Researcher: The target is archaeal DNA-directed RNA polymerase subunit H: MLTHIIIKMHILQPKHTKLNEKESEEFLKKLNISKAQLPKIFIDDPSLQEGWEIGDIIKIERKDDETEEVAIYYRVVI

The starting antibody Fv, numbered sequentially along each chain, is: VH: QVQLVQSGAEVRKPGASVKVSCKASGDSFNSHTMSWVRQAPGQGLEWMGGIIIQIDKVNYAQAFQGRVTITANESTSTAYMELSSLRSEDTAIYYCARLDYLLGIFEYWGAGTLVTVSS VL: DIQMTQSPSTLSASIGDRVTITCRASEGIDDDLAWYQQKPGKAPKLLIYKASTLQSGAPSRFSGSGSGTDFTLTISSLQPDDFATYYCQQALQAPYTFGGGTKLEIK

Here is the predicted structure of the unmutated complex.
């Protein structure tokens, strides 16, 4: 019962993943951008996990239930 | 399955401009970049630039800075490349191609749009 | 910009031959190198990425090697379907750049 509720809640929420230092460096190089050019997310945002810090790049994946398309967003913690 | 569908062939005179479109389907449009790569007859591949759709930022290759404009319309899932002050050496096939952010590679390509510049 | 120098520009070979094409970057690009195959009238097709990883669906006779600045594409036993032009591409960073191409002609 509880496991099904937790799984359902997880599926409906966007997936948030922190890029590590190497992934962040490569991401910025591949796009030729700086962190300042990324959209922002505040460090106190409820979607952020404990231990994520100012300056971390967060990958956000949102699946549209109707189309099954996955939209991907990147934001920098401030 | 990702598809990139480009607009049809164009003929222009020197000094004019041309605008080529690339409509994407099969994936989230604004989660990606769209690049433009040209190939003159008998020549190699030349990256012109790419737009990071989500933040509306464009990277241009130095050789095209000032003459090329790359834009995107999220509501129609369409990217555009406009090349101005056309010369005969701009006669080429213009491809749209989607960049893989993690690998830096172009896995998906349009079929190309022939642009002919002649007097 | 990172310049990519590819050689030879043209190569003639027979079916069954082992073929090697080289690519040199003007500065270190680690293993961030891709190889593309292009047939007449068609868009380029990815063959190899990260210098040595074969793209899904690509024939196993294709292999890649190298790191840093010097890279090699090898076709172990040339087939008629391999008549094409091959391009390397540095995949390290924008602005992206391609080698000048190698046209492989089958005798």
């Amino acid at each position: 019962m509880l496991t099904h509720i937790i799984i359902k809640m997880h599926i409906l929420q966007p997936k948030h993943t922190k890029l590590n230092e190497k992934e962040s460096e490569e991401f910025l190089k591949k796009l030729n951008i700086s962190k300042a050019q990324l959209p922002k997310i505040f460090i106190d945002d409820p979607s952020l996990q404990e231990g994520w810090e100012i300056g971390d790049i967060i990958k956000i994946e949102r699946k549209d239930d109707e189309t099954e398309e996955v939209a991907i967003y990147y934001r920098v913690v401030i | 399955q990702v598809q990139l569908v480009q607009s049809g062939a164009e003929v222009r005179k020197p000094g004019a401009s041309v605008k080529v479109s690339c409509k994407a389907s099969g994936d989230s449009f604004n989660s990606h970049t769209m690049s433009w790569v040209r190939q003159a007859p008998g020549q190699g591949l030349e990256w012109m630039g790419g737009i990071i759709i989500q933040i509306d930022k464009v990277n241009y290759a130095q050789a095209f800075q000032g003459r090329v404009t790359i834009t995107a319309n999220e509501s129609t899932s369409t990217a555009y490349m406009e090349l101005s002050s056309l010369r005969s050496e701009d006669t080429a096939i213009y491809y749209c191609a989607r960049l893989d952010y993690l690998l830096g590679i172009f896995e998906y390509w349009g079929a190309g749009t022939l642009v002919t510049v002649s007097s | 910009d990172i310049q990519m120098t590819q050689s030879p520009s043209t190569l003639s070979a027979s079916i069954g031959d082992r073929v090697t094409i080289t690519c040199r970057a003007s500065e270190g690009i680690d293993d961030d190198l891709a190889w593309y195959q292009q047939k007449p009238g068609k868009a380029p097709k990815l063959l190899i990425y990260k210098a040595s990883t074969l793209q899904s669906g690509a024939p196993s006779r294709f292999s890649g090697s190298g790191s840093g600045t010097d890279f090699t594409l090898t076709i172990s036993s040339l087939q008629p379907d391999d008549f094409a032009t091959y391009y390397c591409q540095q995949a390290l960073q924008a602005p992206y750049t391609f080698g000048g191409g190698t046209k492989l002609e089958i005798k």

Modeller: All structures and binding effects here are computational predictions that only experiments could confirm.

Researcher: What does VH G104A, in CDR-H3, do?

Modeller: Predicted binding is unchanged. The added methyl rests against target Lys30, which glycine only grazes, but neighbouring VL contacts with that lysine rearrange, perhaps cancelling any gain. The starting design remains the parent sequence.

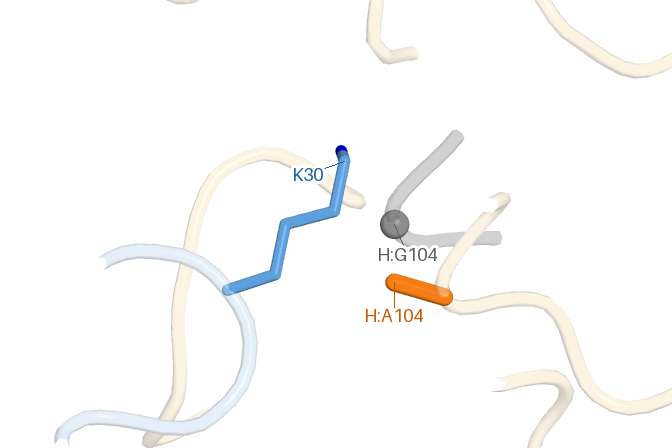
VH G104A beside target Lys30, with the old side chain gray, the new one orange and target residues blue. Only one of the repeated predictions is pictured each time, with dashes for its possible hydrogen bonds; the text goes by what most predictions agree on, which may be fewer bonds.

Researcher: What about VH S28W with VL L92V/Y96K?

Modeller: This candidate is a much poorer predicted binder. Tryptophan loses serine's contact with target Ala71, and VL position 92 loses its backbone hydrogen bond to target Lys30. VL Tyr96 lies against Lys30 and hydrogen-bonds to its backbone; the replacement lysine hardly reaches it and may be repelled. Any of these could contribute.

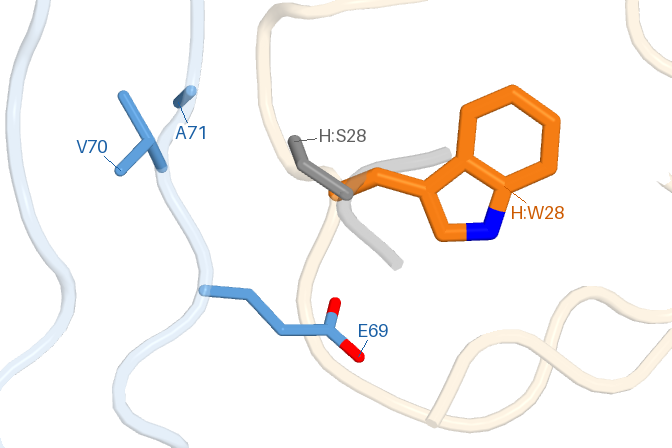
VH S28W near target Glu69, Val70 and Ala71.

Researcher: And VH D27N, in CDR-H1?

Modeller: Predicted binding stays about the same. The residue trades faint contact with target Glu69 and Val70 for faint contact with Asp64 and Thr67. Nearby VH contacts shift from target Ile72 to Tyr73, apparently an even exchange, and the mutation is dropped.

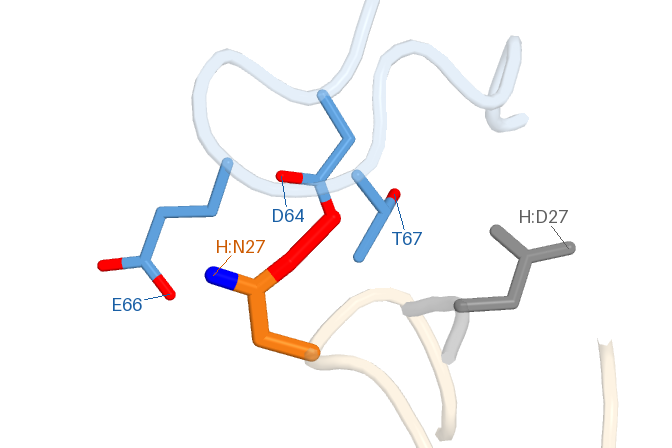
VH D27N near target Asp64, Glu66 and Thr67, with the old binder laid onto the new pose.

Researcher: How does VH S28D/I52G/Y101R fare?

Modeller: It is predicted to impair binding severely, and no reliable complex emerges. In the parent sequence, VH Ile52 touches target Leu31, while VH Tyr101 covers target Phe27, Leu31 and Tyr74. Removing the isoleucine side chain could leave a gap at this hydrophobic patch, though the mutations cannot be judged separately.

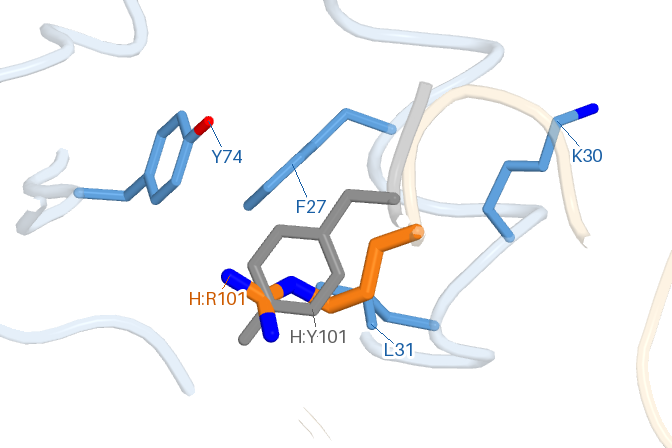
VH Y101R near target Phe27, Leu31 and Tyr74, with the variant laid onto the earlier pose.

Researcher: What happens with VH Q54K and VL A91D/Q93W?

Modeller: Predicted binding is greatly reduced, with the binding mode left uncertain. Originally, VH Gln54 hydrogen-bonds to the backbone of target Ile72 and Tyr74, the VL Ala91 backbone bonds to target Lys30, and VL Gln93 lies against target Lys29. New charges and a bulky ring may disturb these close fits.

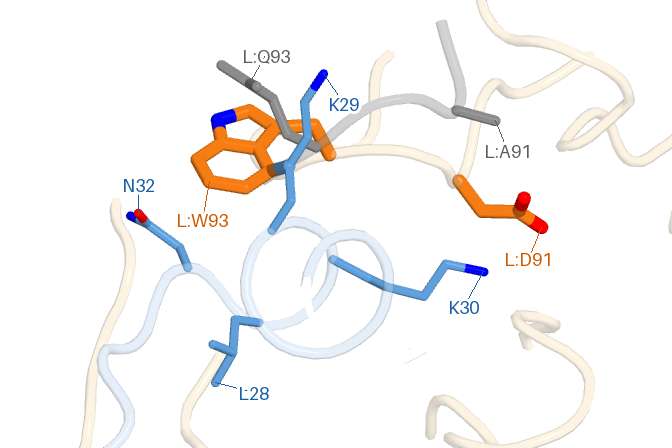
VL A91D/Q93W near target Lys29, Lys30 and Asn32.

Researcher: And VH K57N, in CDR-H2?

Modeller: That is a poorer predicted binder. Lysine hydrogen-bonds to the backbone of target Asn32 and lies along Ile33 and Gln37. Asparagine loses the bond and only brushes the other two, suggesting that reach matters here.

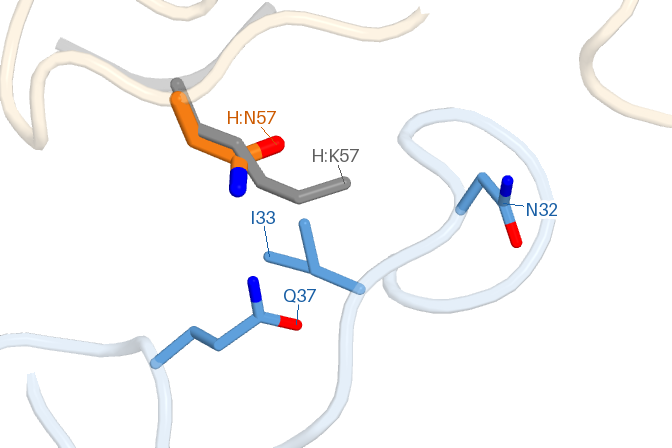
VH K57N near target Asn32, Ile33 and Gln37.

Researcher: Does VH N30G make a difference?

Modeller: Predicted binding is essentially unchanged. Both residues only skim target Tyr73, so this side chain seems dispensable. Elsewhere, hydrogen bonds to target Ile72 disappear while VH Arg98 gains a salt bridge with target Glu69. The parent sequence stays.

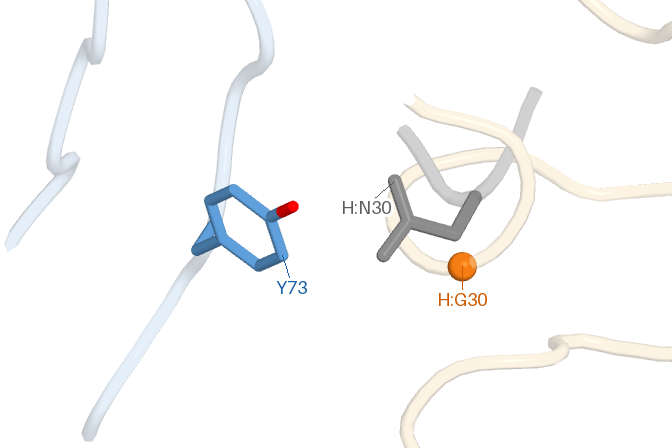
VH N30G beside target Tyr73.

Researcher: What about VH T33D with VL D32S/A91L?

Modeller: Predicted binding holds level, so these are not kept. VH position 33 loses its slight contact with target Leu31, and VL position 32 loses its salt bridge to target Lys30. VL Leu91 retains the backbone bond to that lysine. New contacts from VH Leu102 to target Lys59 and Tyr74 may compensate.

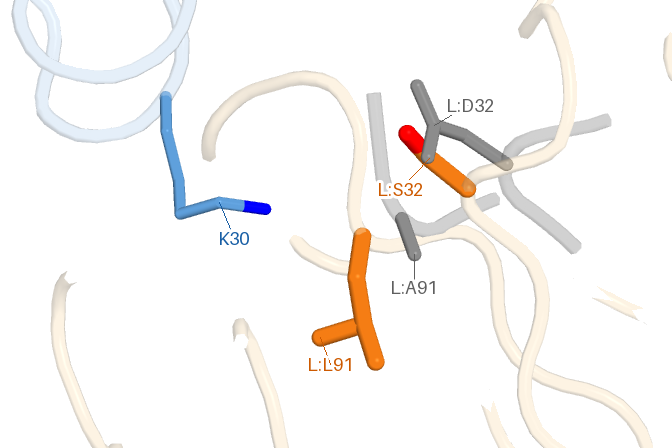
VL D32S/A91L beside target Lys30.

Researcher: What does VH Y101D do?

Modeller: It is predicted to improve binding and becomes the parent sequence. Tyrosine touches target Phe27, Leu31 and Tyr74, whereas aspartate keeps only Leu31 in this model. The contacts do not explain the gain, but the aromatic ring appears unnecessary.

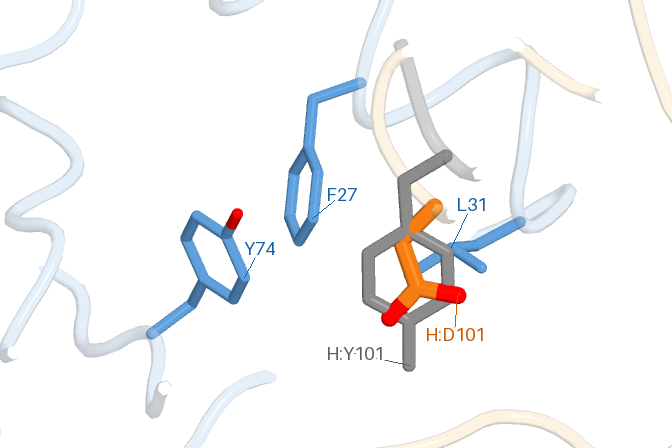
VH Y101D near target Phe27, Leu31 and Tyr74.

Researcher: How about VH S28M/S31Y/K57S/G104E?

Modeller: Predicted binding is sharply reduced, and the complex cannot be placed reliably. The two CDR-H1 serines sit against target Ala71, with VH Ser31 also touching target Ile72, so larger residues may crowd that strand. Shortening VH Lys57 probably forfeits its bond to target Asn32 again.

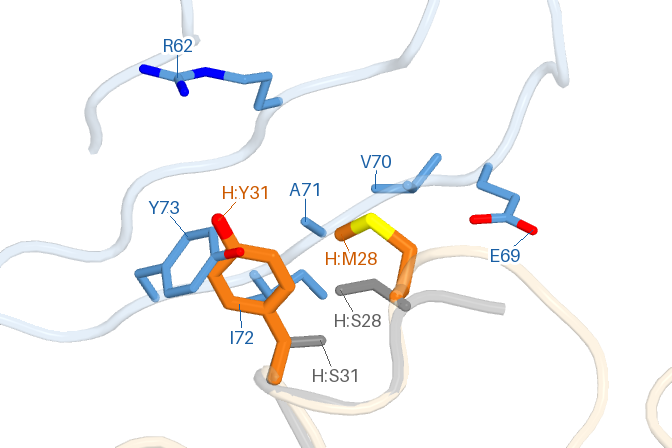
VH S28M/S31Y near target Ala71, Ile72 and Tyr73, with the variant laid onto the earlier pose.

Researcher: And VH D27G/I55T with VL D32R/L92F?

Modeller: This is a far poorer predicted binder, without a dependable model of the complex. Threonine offers less hydrophobic surface where VH Ile55 meets target Pro39, and arginine puts a positive charge where VL Asp32 pairs with target Lys30. Both are plausible causes, but neither is isolated.

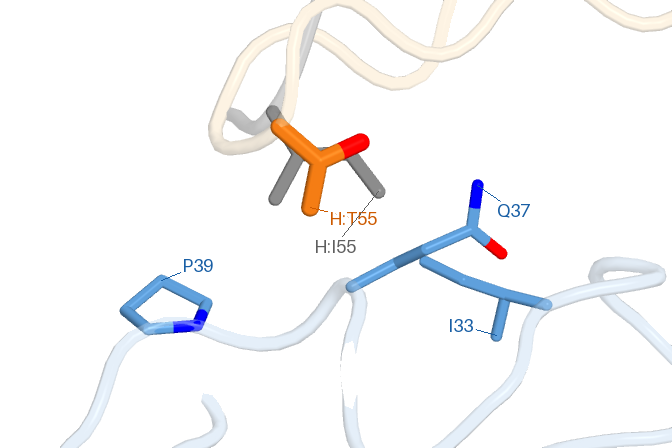
VH I55T near target Ile33, Gln37 and Pro39.

Researcher: What comes of VH H32Y/G104A with VL A94I?

Modeller: Predicted binding is improved, making this the parent sequence. VL Ile94 exchanges alanine's backbone bond to target Lys29 for hydrophobic contact with Leu31. VH Ala104 rests against target Lys30, and CDR-H1 gains hydrogen bonds to target Val70, although VH position 32 has no stable target contact either way. G104A alone is neutral in the starting design, so the gain may need the other mutations.

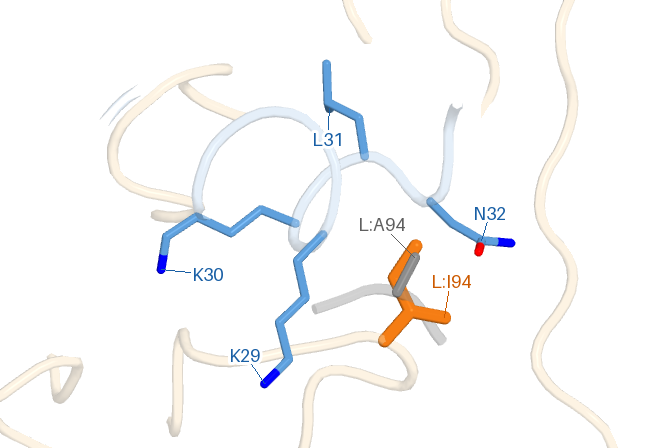
VL A94I near target Lys29, Lys30, Leu31 and Asn32.

Researcher: What about VH G26S/D101S/A104R with VL A91L?

Modeller: That is predicted to impair binding greatly. VH position 101 moves from target Leu31 and Tyr74 to Ile72, and the CDR-H1 bonds to target Val70 vanish. VH Arg104 loses alanine's contact with target Lys30, perhaps through size or repulsion. VL Leu91 still makes its backbone bond.

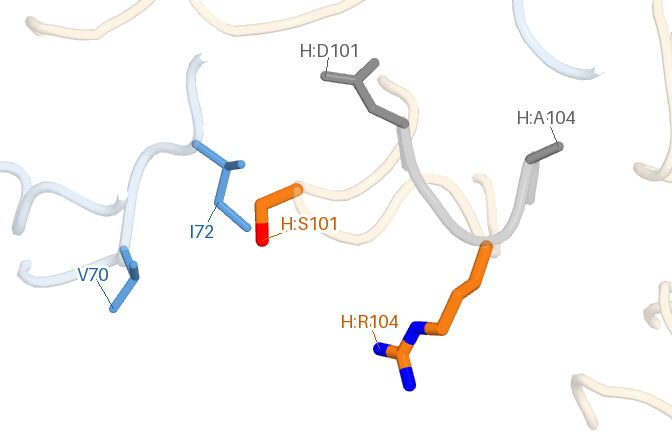
VH D101S/A104R near target Val70 and Ile72, with the old binder laid onto the new pose.

Researcher: And VH Y32H/D101N with VL I94A?

Modeller: Predicted binding is reduced. The two reversions come with loss of the VL contact with target Leu31 and the CDR-H1 bonds to target Val70. VH Asn101 keeps target Leu31 but loses Tyr74. Whether the missing charge matters cannot be separated from the reversions.

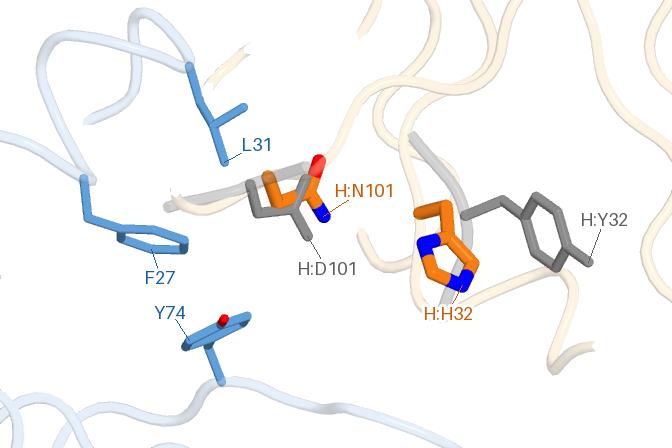
VH Y32H/D101N near target Phe27, Leu31 and Tyr74.

Researcher: How does VH N30S/Q54E/I105V/E107D fare?

Modeller: It is a better predicted binder and is carried forward. VH Glu54 gives up glutamine's bonds to the target backbone for a salt bridge with target Arg75 and contact with Pro39. That pairing is a plausible, though unisolated, explanation. VH Ser30 still only skims target Tyr73, VH positions 105 and 107 stay clear of the target, and the bonds to target Val70 are lost.

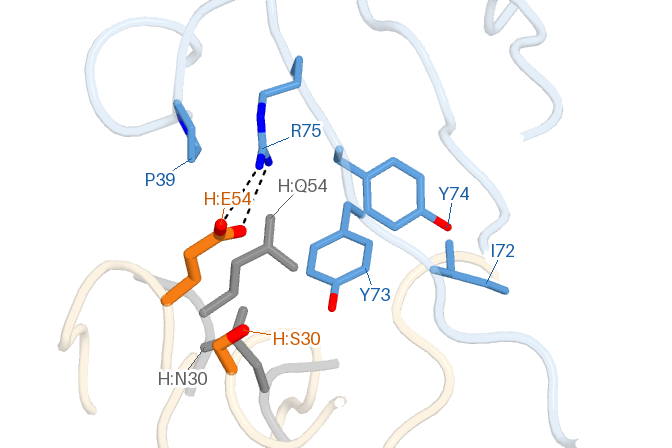
VH N30S/Q54E near target Pro39, Tyr73 and Arg75.

Researcher: Which design is best overall?

Modeller: That candidate, carrying VH N30S/H32Y/Q54E/Y101D/G104A/I105V/E107D and VL A94I. It is a far better predicted binder than the start, with a confidently modelled interface: VH: QVQLVQSGAEVRKPGASVKVSCKASGDSFSSYTMSWVRQAPGQGLEWMGGIIIEIDKVNYAQAFQGRVTITANESTSTAYMELSSLRSEDTAIYYCARLDDLLAVFDYWGAGTLVTVSS VL: DIQMTQSPSTLSASIGDRVTITCRASEGIDDDLAWYQQKPGKAPKLLIYKASTLQSGAPSRFSGSGSGTDFTLTISSLQPDDFATYYCQQALQIPYTFGGGTKLEIK

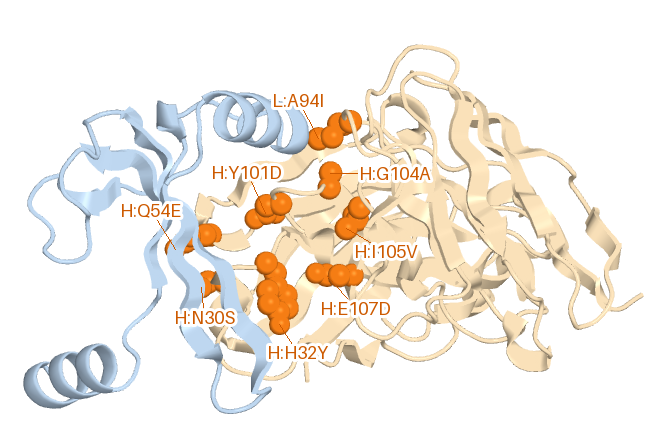
The final complex, with the target pale blue, the binder pale orange and side chains differing from the start as orange spheres.

Researcher: What does this target want from a binder?

Modeller: The predictions favor nonpolar contact with target Phe27, Leu31 and Pro39, supplied by VH Leu102, Ile52 and Ile55. Beside that patch, aspartate does better than tyrosine at VH 101. They also favor a long hydrogen-bond donor at VH 57 reaching target Asn32, which VH Asn59 bonds to as well.

Target Lys29 and Lys30 are held by VL Ala91, Gln93 and Tyr96, with a small VH Ala104 alongside and a salt bridge from VL Asp32 that appears expendable. Evidence from combined mutations also favors an acid at VH 54 facing target Arg75, and possibly isoleucine at VL 94.

Avoid shortening VH Lys57. More tentatively, since these changes come only in groups, avoid bulky residues at VH 28 and 31, trimming VH Ile52 or Ile55, and adding positive charge near target Lys30 or Arg75.